The binder covers a surface of strands and adjoining loops on a Nudix hydrolase domain-containing protein. It is a 65-residue minibinder with three helices and a long loop between the second and third. Every structure and outcome here is computed from a model of the interface, and none is measured.

The target's sequence is MSSEPQLLHEVVITAIVVKDGKYLITRRAPTKKRFGGMWTVPGGKLETNDYVNLPKDTKDYWYNVLEQVLRREVKEEVGLAIKNIEYVTSLATIHADGAPSLVISCMADWESGEVALQESETD

The starting design is MKEEIREIFELLVEVLEEEGMDPEEAARTAMAGAAIIVNGGVWSGPSEEEVEEFREEALRLLREA

Predicted starting complex, target first:
């Protein structure tokens, strides 16, 4: 058990995607015994490798890295482009192993593309 | 609509986590559930029957919370 304060968080960003007033939800792969087949929304974790090899937007900074991660995760998971990403809420929690996590939950509009399911049919 | 989704999300995420769902998974499923409860329309993926089943399960979880 660590005796020092945890300054580092796992950062997760997710989005409910809207097209014509309707929502995109996807089926969770049965990778967990409980809640397998539950419905979910796309999202993913921010990692340094998501931006470090890209040109900085200015001298010192990469801007909008959370939006970049979300756009990439939506494209990879369901094949869509999104726009108008809006913050809905965030929450922080401590995993059972003591690791802090920050989850940023957003809403976004569909911009283009047709749904292409990443997950193949499973039983 | 965004405010309603947020309010329902925060209730659902607590219930799902109490049911043993990993916190990240709980947040993702709670967002899907909140959206379905607020509006009910789903653009792609589930059939109307599957949407109704999910909505009913999400509402049941809220009643039991």
């Amino acid at each position: 058990m660590s005796s020092e304060p945890q300054l580092l968080h796992e950062v997760v960003i997710t989005a409910i995607v809207v097209k014509d007033g309707k929502y995109l939800i996807t089926r969770r792969a049965p990778t967990k015994k409980r809640f397998g087949g539950m419905w979910t929304v796309p999202g993913g974790k921010l990692e340094t490798n998501d931006y470090v090899n890209l040109p900085k937007d200015t001298k010192d900074y990469w801007y909008n890295v959370l939006e970049q991660v979300l756009r990439r995760e939506v494209k990879e998971e369901v094949g869509l482009a999104i726009k108008n990403i809006e913050y809905v809420t965030s929450l922080a929690t401590i995993h059972a192993d003591g690791a802090p996590s920050l989850v940023i939950s957003c809403m976004a509009d569909w911009e283009s593309g047709e749904v292409a399911l990443q997950e193949s049919e499973t039983d | 609509m965004k405010e309603e989704i947020r309010e329902i999300f925060e209730l659902l995420v607590e219930v799902l986590e109490e049911e043993g769902m990993d916190p990240e998974e709980a947040a993702r499923t709670a967002m899907a559930g909140a959206a379905i409860i607020v509006n009910g329309g789903v653009w792609s993926g589930p059939s109307e029957e599957e949407v109704e089943e999910f909505r009913e399960e999400a509402l049941r979880l809220l009643r039991e919370a």

Each variant is made from the best design so far, the incumbent, and compared with it.

What happens when R28Q and M31Q are made together in the binder's second helix? Computed binding goes down. Q28 forms hydrogen bonds with target T40 and V41 but loses the arginine's bond to the G43 backbone. Q31 bonds to target T14, S105 and C106, yet gives up methionine's contact with V88. The new bonds apparently do not repay what is lost, though neither substitution is tested alone.

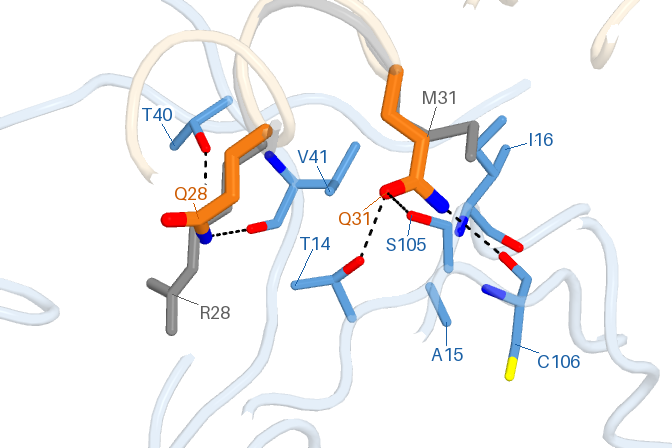
R28Q and M31Q near target T14, I16, T40, V41 and S105, with old side chains gray, new ones orange and target residues blue. Dashes in these pictures mark polar contacts in a single prediction; the text follows the consensus of the predictions, so the two can differ.

What does M21L do in the loop after the first helix? Predicted binding is about the same, and the incumbent stays. Methionine touches target F35, whereas leucine touches M38. One hydrophobic contact replaces another, which may make for an even trade.

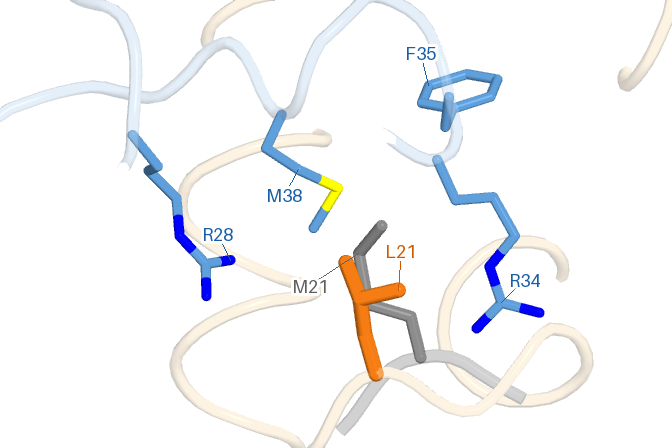
M21L beside target R34, F35 and M38.

How does E57D, in the third helix, compare? Computed binding hardly moves. Glutamate has no steady partner, while the shorter aspartate meets target F35, as does the binder's L61. These additions bring no clear benefit, and the substitution is dropped.

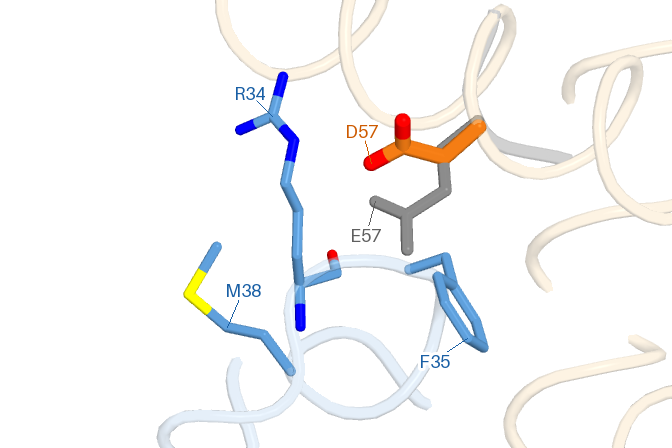
E57D with target R34, F35 and M38.

What follows from P46Q in the long loop? It is predicted to improve binding, and the variant becomes the incumbent. Proline lies against target I25 and W39; glutamine keeps W39 and reaches R27. The binder's W43 also gains a backbone hydrogen bond with target I25. A longer, more flexible residue may let this loop settle closer to the target.

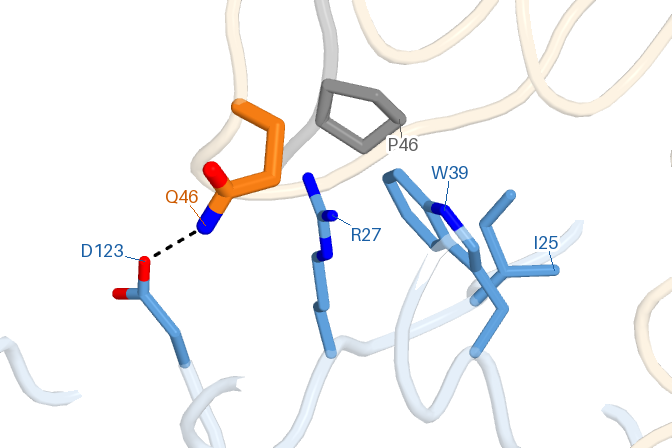
P46Q among target I25, R27 and W39.

How does the first helix take I5E with L16M? Computed binding falls sharply, and the model cannot place the variant with confidence. In the incumbent, I5 rests against target I16 and Y23, and L16 against F35. A charge in the hydrophobic spot at position 5 is a plausible cause, but L16M may contribute.

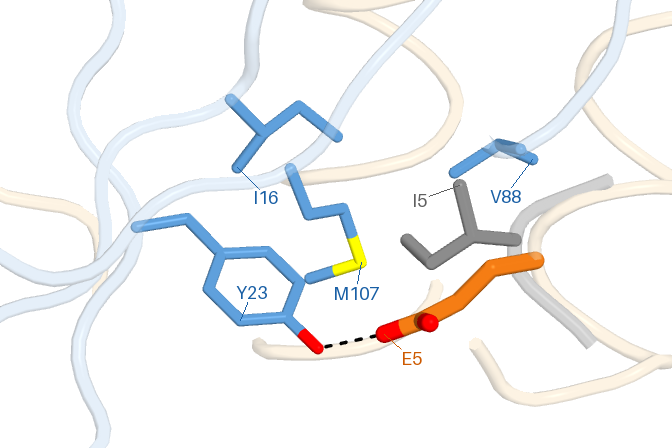
I5E with target I16, Y23, V88 and M107.

What about I5M with E19W in the same helix? This is a much poorer predicted binder. M5 keeps target Y23 but loses I16. W19 trades a salt bridge with target R34 for a backbone hydrogen bond to it and contact with R34 and F35. The binder's V13 also leaves target L91. The lost charge pair or a looser first helix could each be responsible.

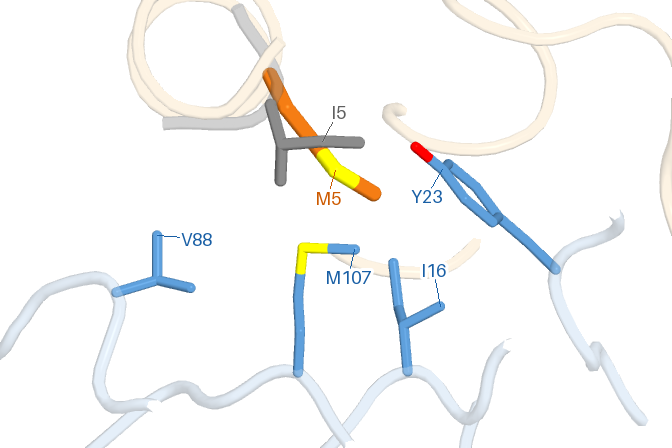
I5M with target I16, Y23, V88 and M107.

What comes of G45P in the long loop and E50M in the third helix? Computed binding goes up, and both are carried forward. Glycine has no steady contact, whereas proline nestles against target T26, V115 and L117. M50 gives up a salt bridge with target R27 but lies along R27 and W39. Proline plausibly fills a hydrophobic patch while stiffening the loop, although the gain belongs to the pair.

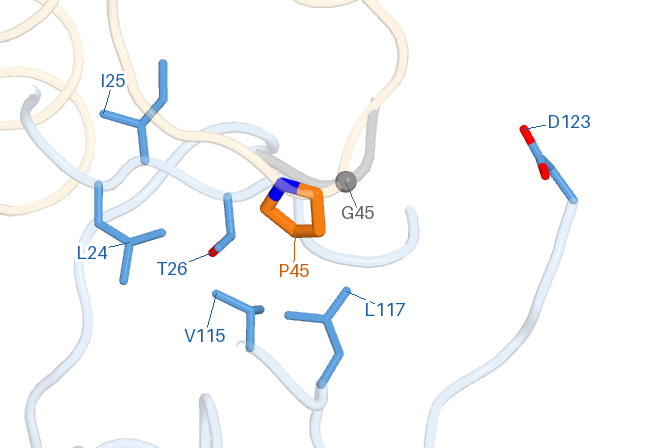
G45P beside target T26, V115 and L117.

How do N39I and Q46Y, both in the long loop, fare? They are predicted to impair binding severely. I39 still touches target Y23 but lacks asparagine's hydrogen bond to the G21 backbone. Y46 keeps glutamine's partners and adds target L117, while the binder's I36 and S44 lose hold of target I25. The missing bond or the bulky ring may unsettle the loop.

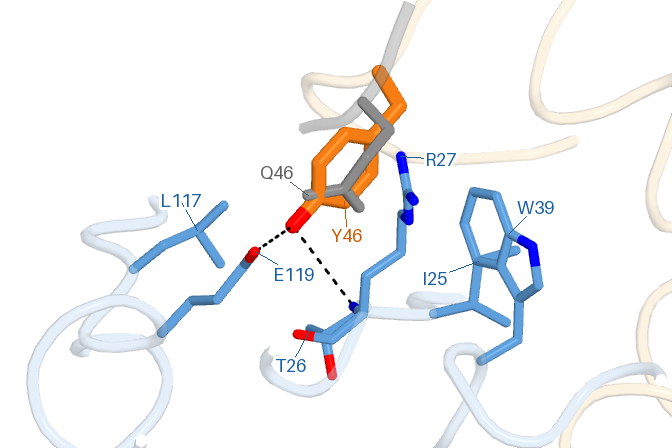
Q46Y among target T26, R27, W39 and L117.

What is the effect of A35T in the second helix with V42L in the long loop? Computed binding drops a long way. T35 meets target I16 and Y23, as alanine does. Valine at 42 sits against target I25, but leucine only grazes K22, Y23 and I25, and the binder's K2 loses its salt bridge with target E86. Both side chains grow, so crowding is a reasonable guess.

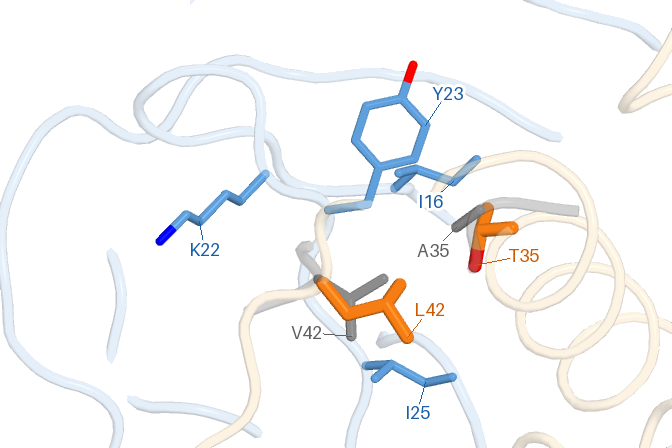
A35T and V42L near target I16, K22, Y23 and I25.

What if the long loop takes P45N and Q46R? The result is a poorer predicted binder. Both new residues form hydrogen bonds with target Q118 and the R27 backbone. However, position 45 leaves target V115 and L117, and position 46 no longer lies against T26 and R27. Close nonpolar contact seems worth more here than extra polar bonds, which may merely replace bonds to water.

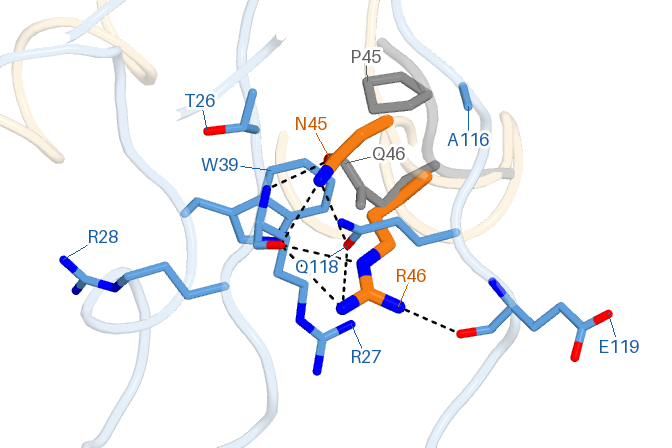
P45N and Q46R near target T26, R27, W39 and Q118.

Where do E10D and V13S leave the first helix? Predicted binding declines. E10 only brushes target T89 and V13 touches L91, while neither shorter replacement has a steady partner. The binder's R6 and F9 also lose T89. Uncovering the hydrophobic L91 is a likely cost, though the substitutions are not separated.

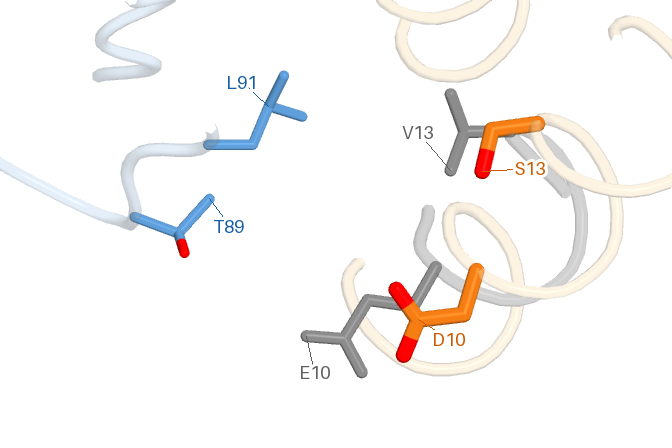
E10D and V13S opposite target T89 and L91.

What results from E19P in the first helix and T29S in the second? Computed binding goes far down, with no reliable placement of the binder. In the incumbent, E19 touches target F35 and T29 bonds to the W39 backbone. Serine could in principle keep that bond, whereas proline lacks the backbone hydrogen a helix uses. That makes E19P the likelier cause, by chemical inference alone.

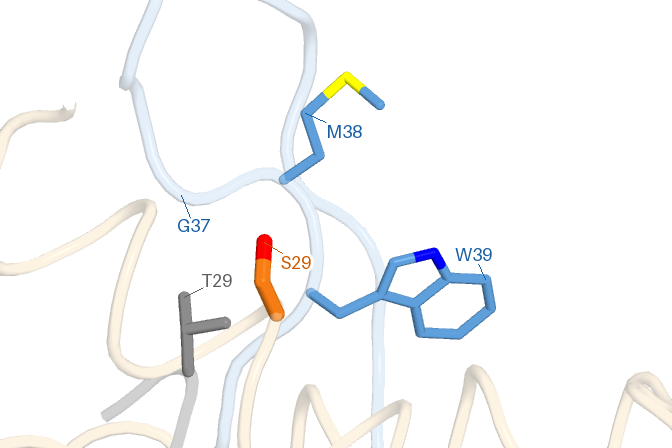
T29S near target G37, M38 and W39, with the variant laid onto the earlier design's pose.

What does Q46G do to the long loop? It is predicted to impair binding. Glutamine by now contacts target T26, R27 and W39 and bonds to the R27 backbone; glycine makes only glancing contact with W39. The binder's S44 and P45 also lose contact with target I25 and V115, respectively. This single substitution suggests that the glutamine side chain helps seat its neighbors, and that flexibility alone is not enough.

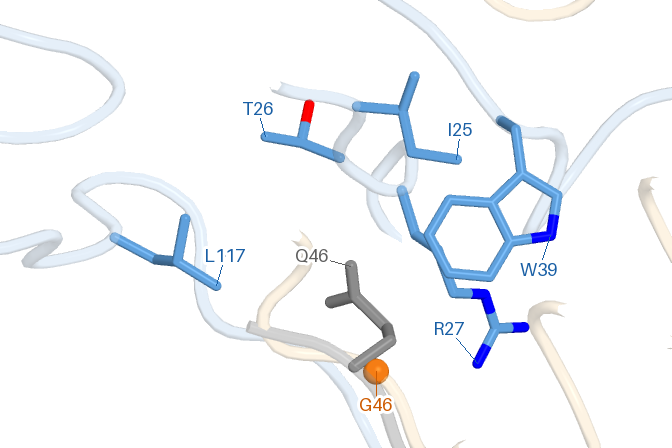
Q46G with target T26, R27 and W39.

How does the third helix respond to F54V? Computed binding falls steeply. Phenylalanine spans target I25 and W39, while valine reaches only W39. The binder's S44 and Q46 lose contact with target I25 and T26, respectively. The large ring probably both covers this hydrophobic patch and supports the loop beside it.

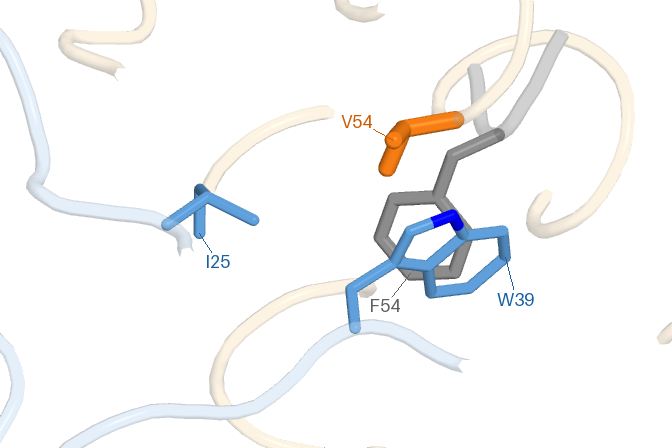
F54V facing target I25 and W39.

What changes with G41N in the long loop? The variant is a better predicted binder and takes over as incumbent. Glycine skims target K22 and Y23, and asparagine skims only K22. Farther away, the binder's E24 and E57 gain contact with target K45 and F35, respectively. The local contacts do not explain the improvement.

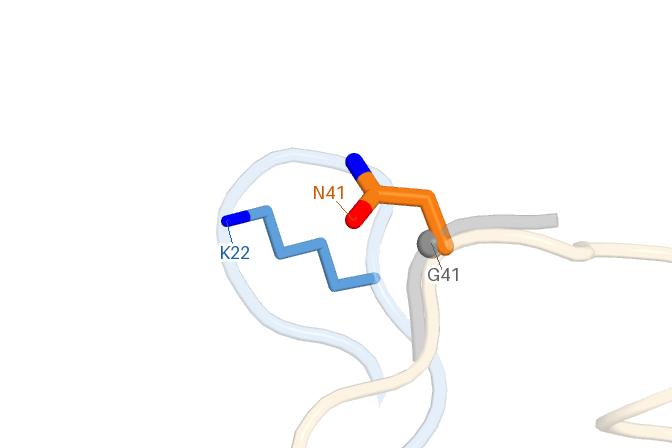
G41N next to target K22.

What do F9Y in the first helix and M50E in the third bring? Computed binding goes up, and both are kept. Tyrosine retains phenylalanine's contacts with target T89 and L91 and adds a hydrogen bond to S105, so its hydroxyl has a polar partner. E50 restores the starting salt bridge with target R27 while still touching W39. Either could account for the gain.

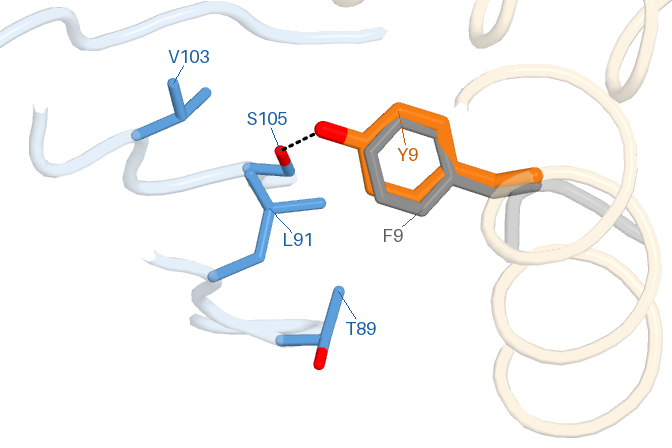
F9Y among target T89, L91, V103 and S105.

How do R28A and T29V in the second helix compare? Predicted binding is much weaker. Although it sits near the target's own R28, the binder's arginine forms a salt bridge with target E77 and hydrogen bonds with T40 and the backbones of V41 and G43. Alanine makes only faint contact. Valine resembles threonine in shape but lacks its hydroxyl, and the bond to the target's W39 backbone disappears. Dismantling this polar network probably explains the loss, with each substitution's share unknown.

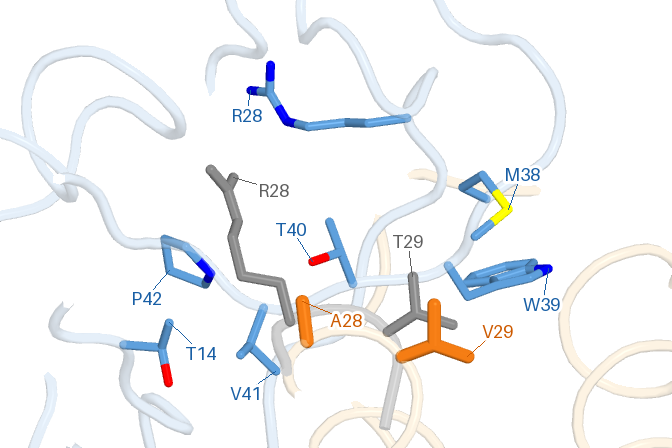
R28A and T29V near target W39, T40 and V41.

The best design overall is the incumbent made by F9Y and M50E. It differs from the start by F9Y, G41N, G45P and P46Q, with position 50 back at glutamate. It is a far better predicted binder than the start, and its interface is modeled with confidence.

Its sequence is MKEEIREIYELLVEVLEEEGMDPEEAARTAMAGAAIIVNGNVWSPQSEEEVEEFREEALRLLREA

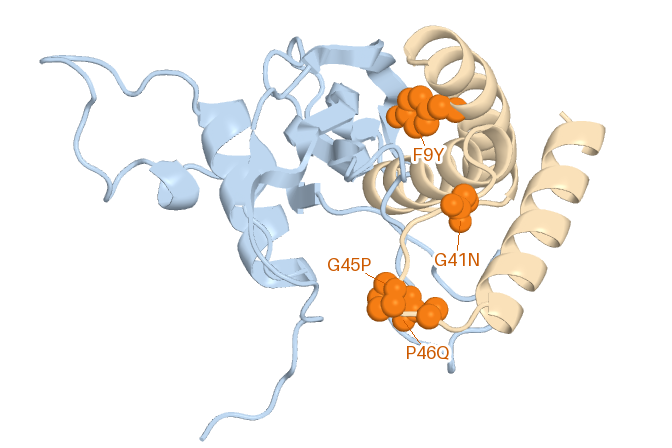
The whole final complex, with the target pale blue, the binder pale orange and side chains that differ from the start as orange spheres.

On this target, the predictions favor hydrophobic cover with a few well-placed polar groups. In the binder's first helix, that means isoleucine at 5 against target I16 and Y23, and tyrosine at 9 and valine at 13 over L91, with the tyrosine bonding to S105. In the second helix, they favor R28 and T29 for the polar network with target W39 through G43 and E77, M31 against I16 and V41, and a small residue at 35. Most of these preferences rest on paired substitutions.

In the binder's long loop, the predictions favor asparagine at 39 and 41, valine at 42, proline at 45 against target V115 and L117, and glutamine at 46 along R27 and W39. The binder's W43 makes extensive contact, including with target L24, L80 and W110, but is never varied. In the third helix, F54 covers target I25 and W39, and E50 pairs with R27. The clearest evidence, from single substitutions, is for N41, Q46 and F54, while positions 21 and 57 tolerate the conservative changes tried.

The predictions argue against shrinking the binder's Q46 or F54. Less directly, they discourage removing R28, putting a charge at 5 or a proline at 19, enlarging 35 and 42, and trading snug hydrophobic contact for extra hydrogen bonds.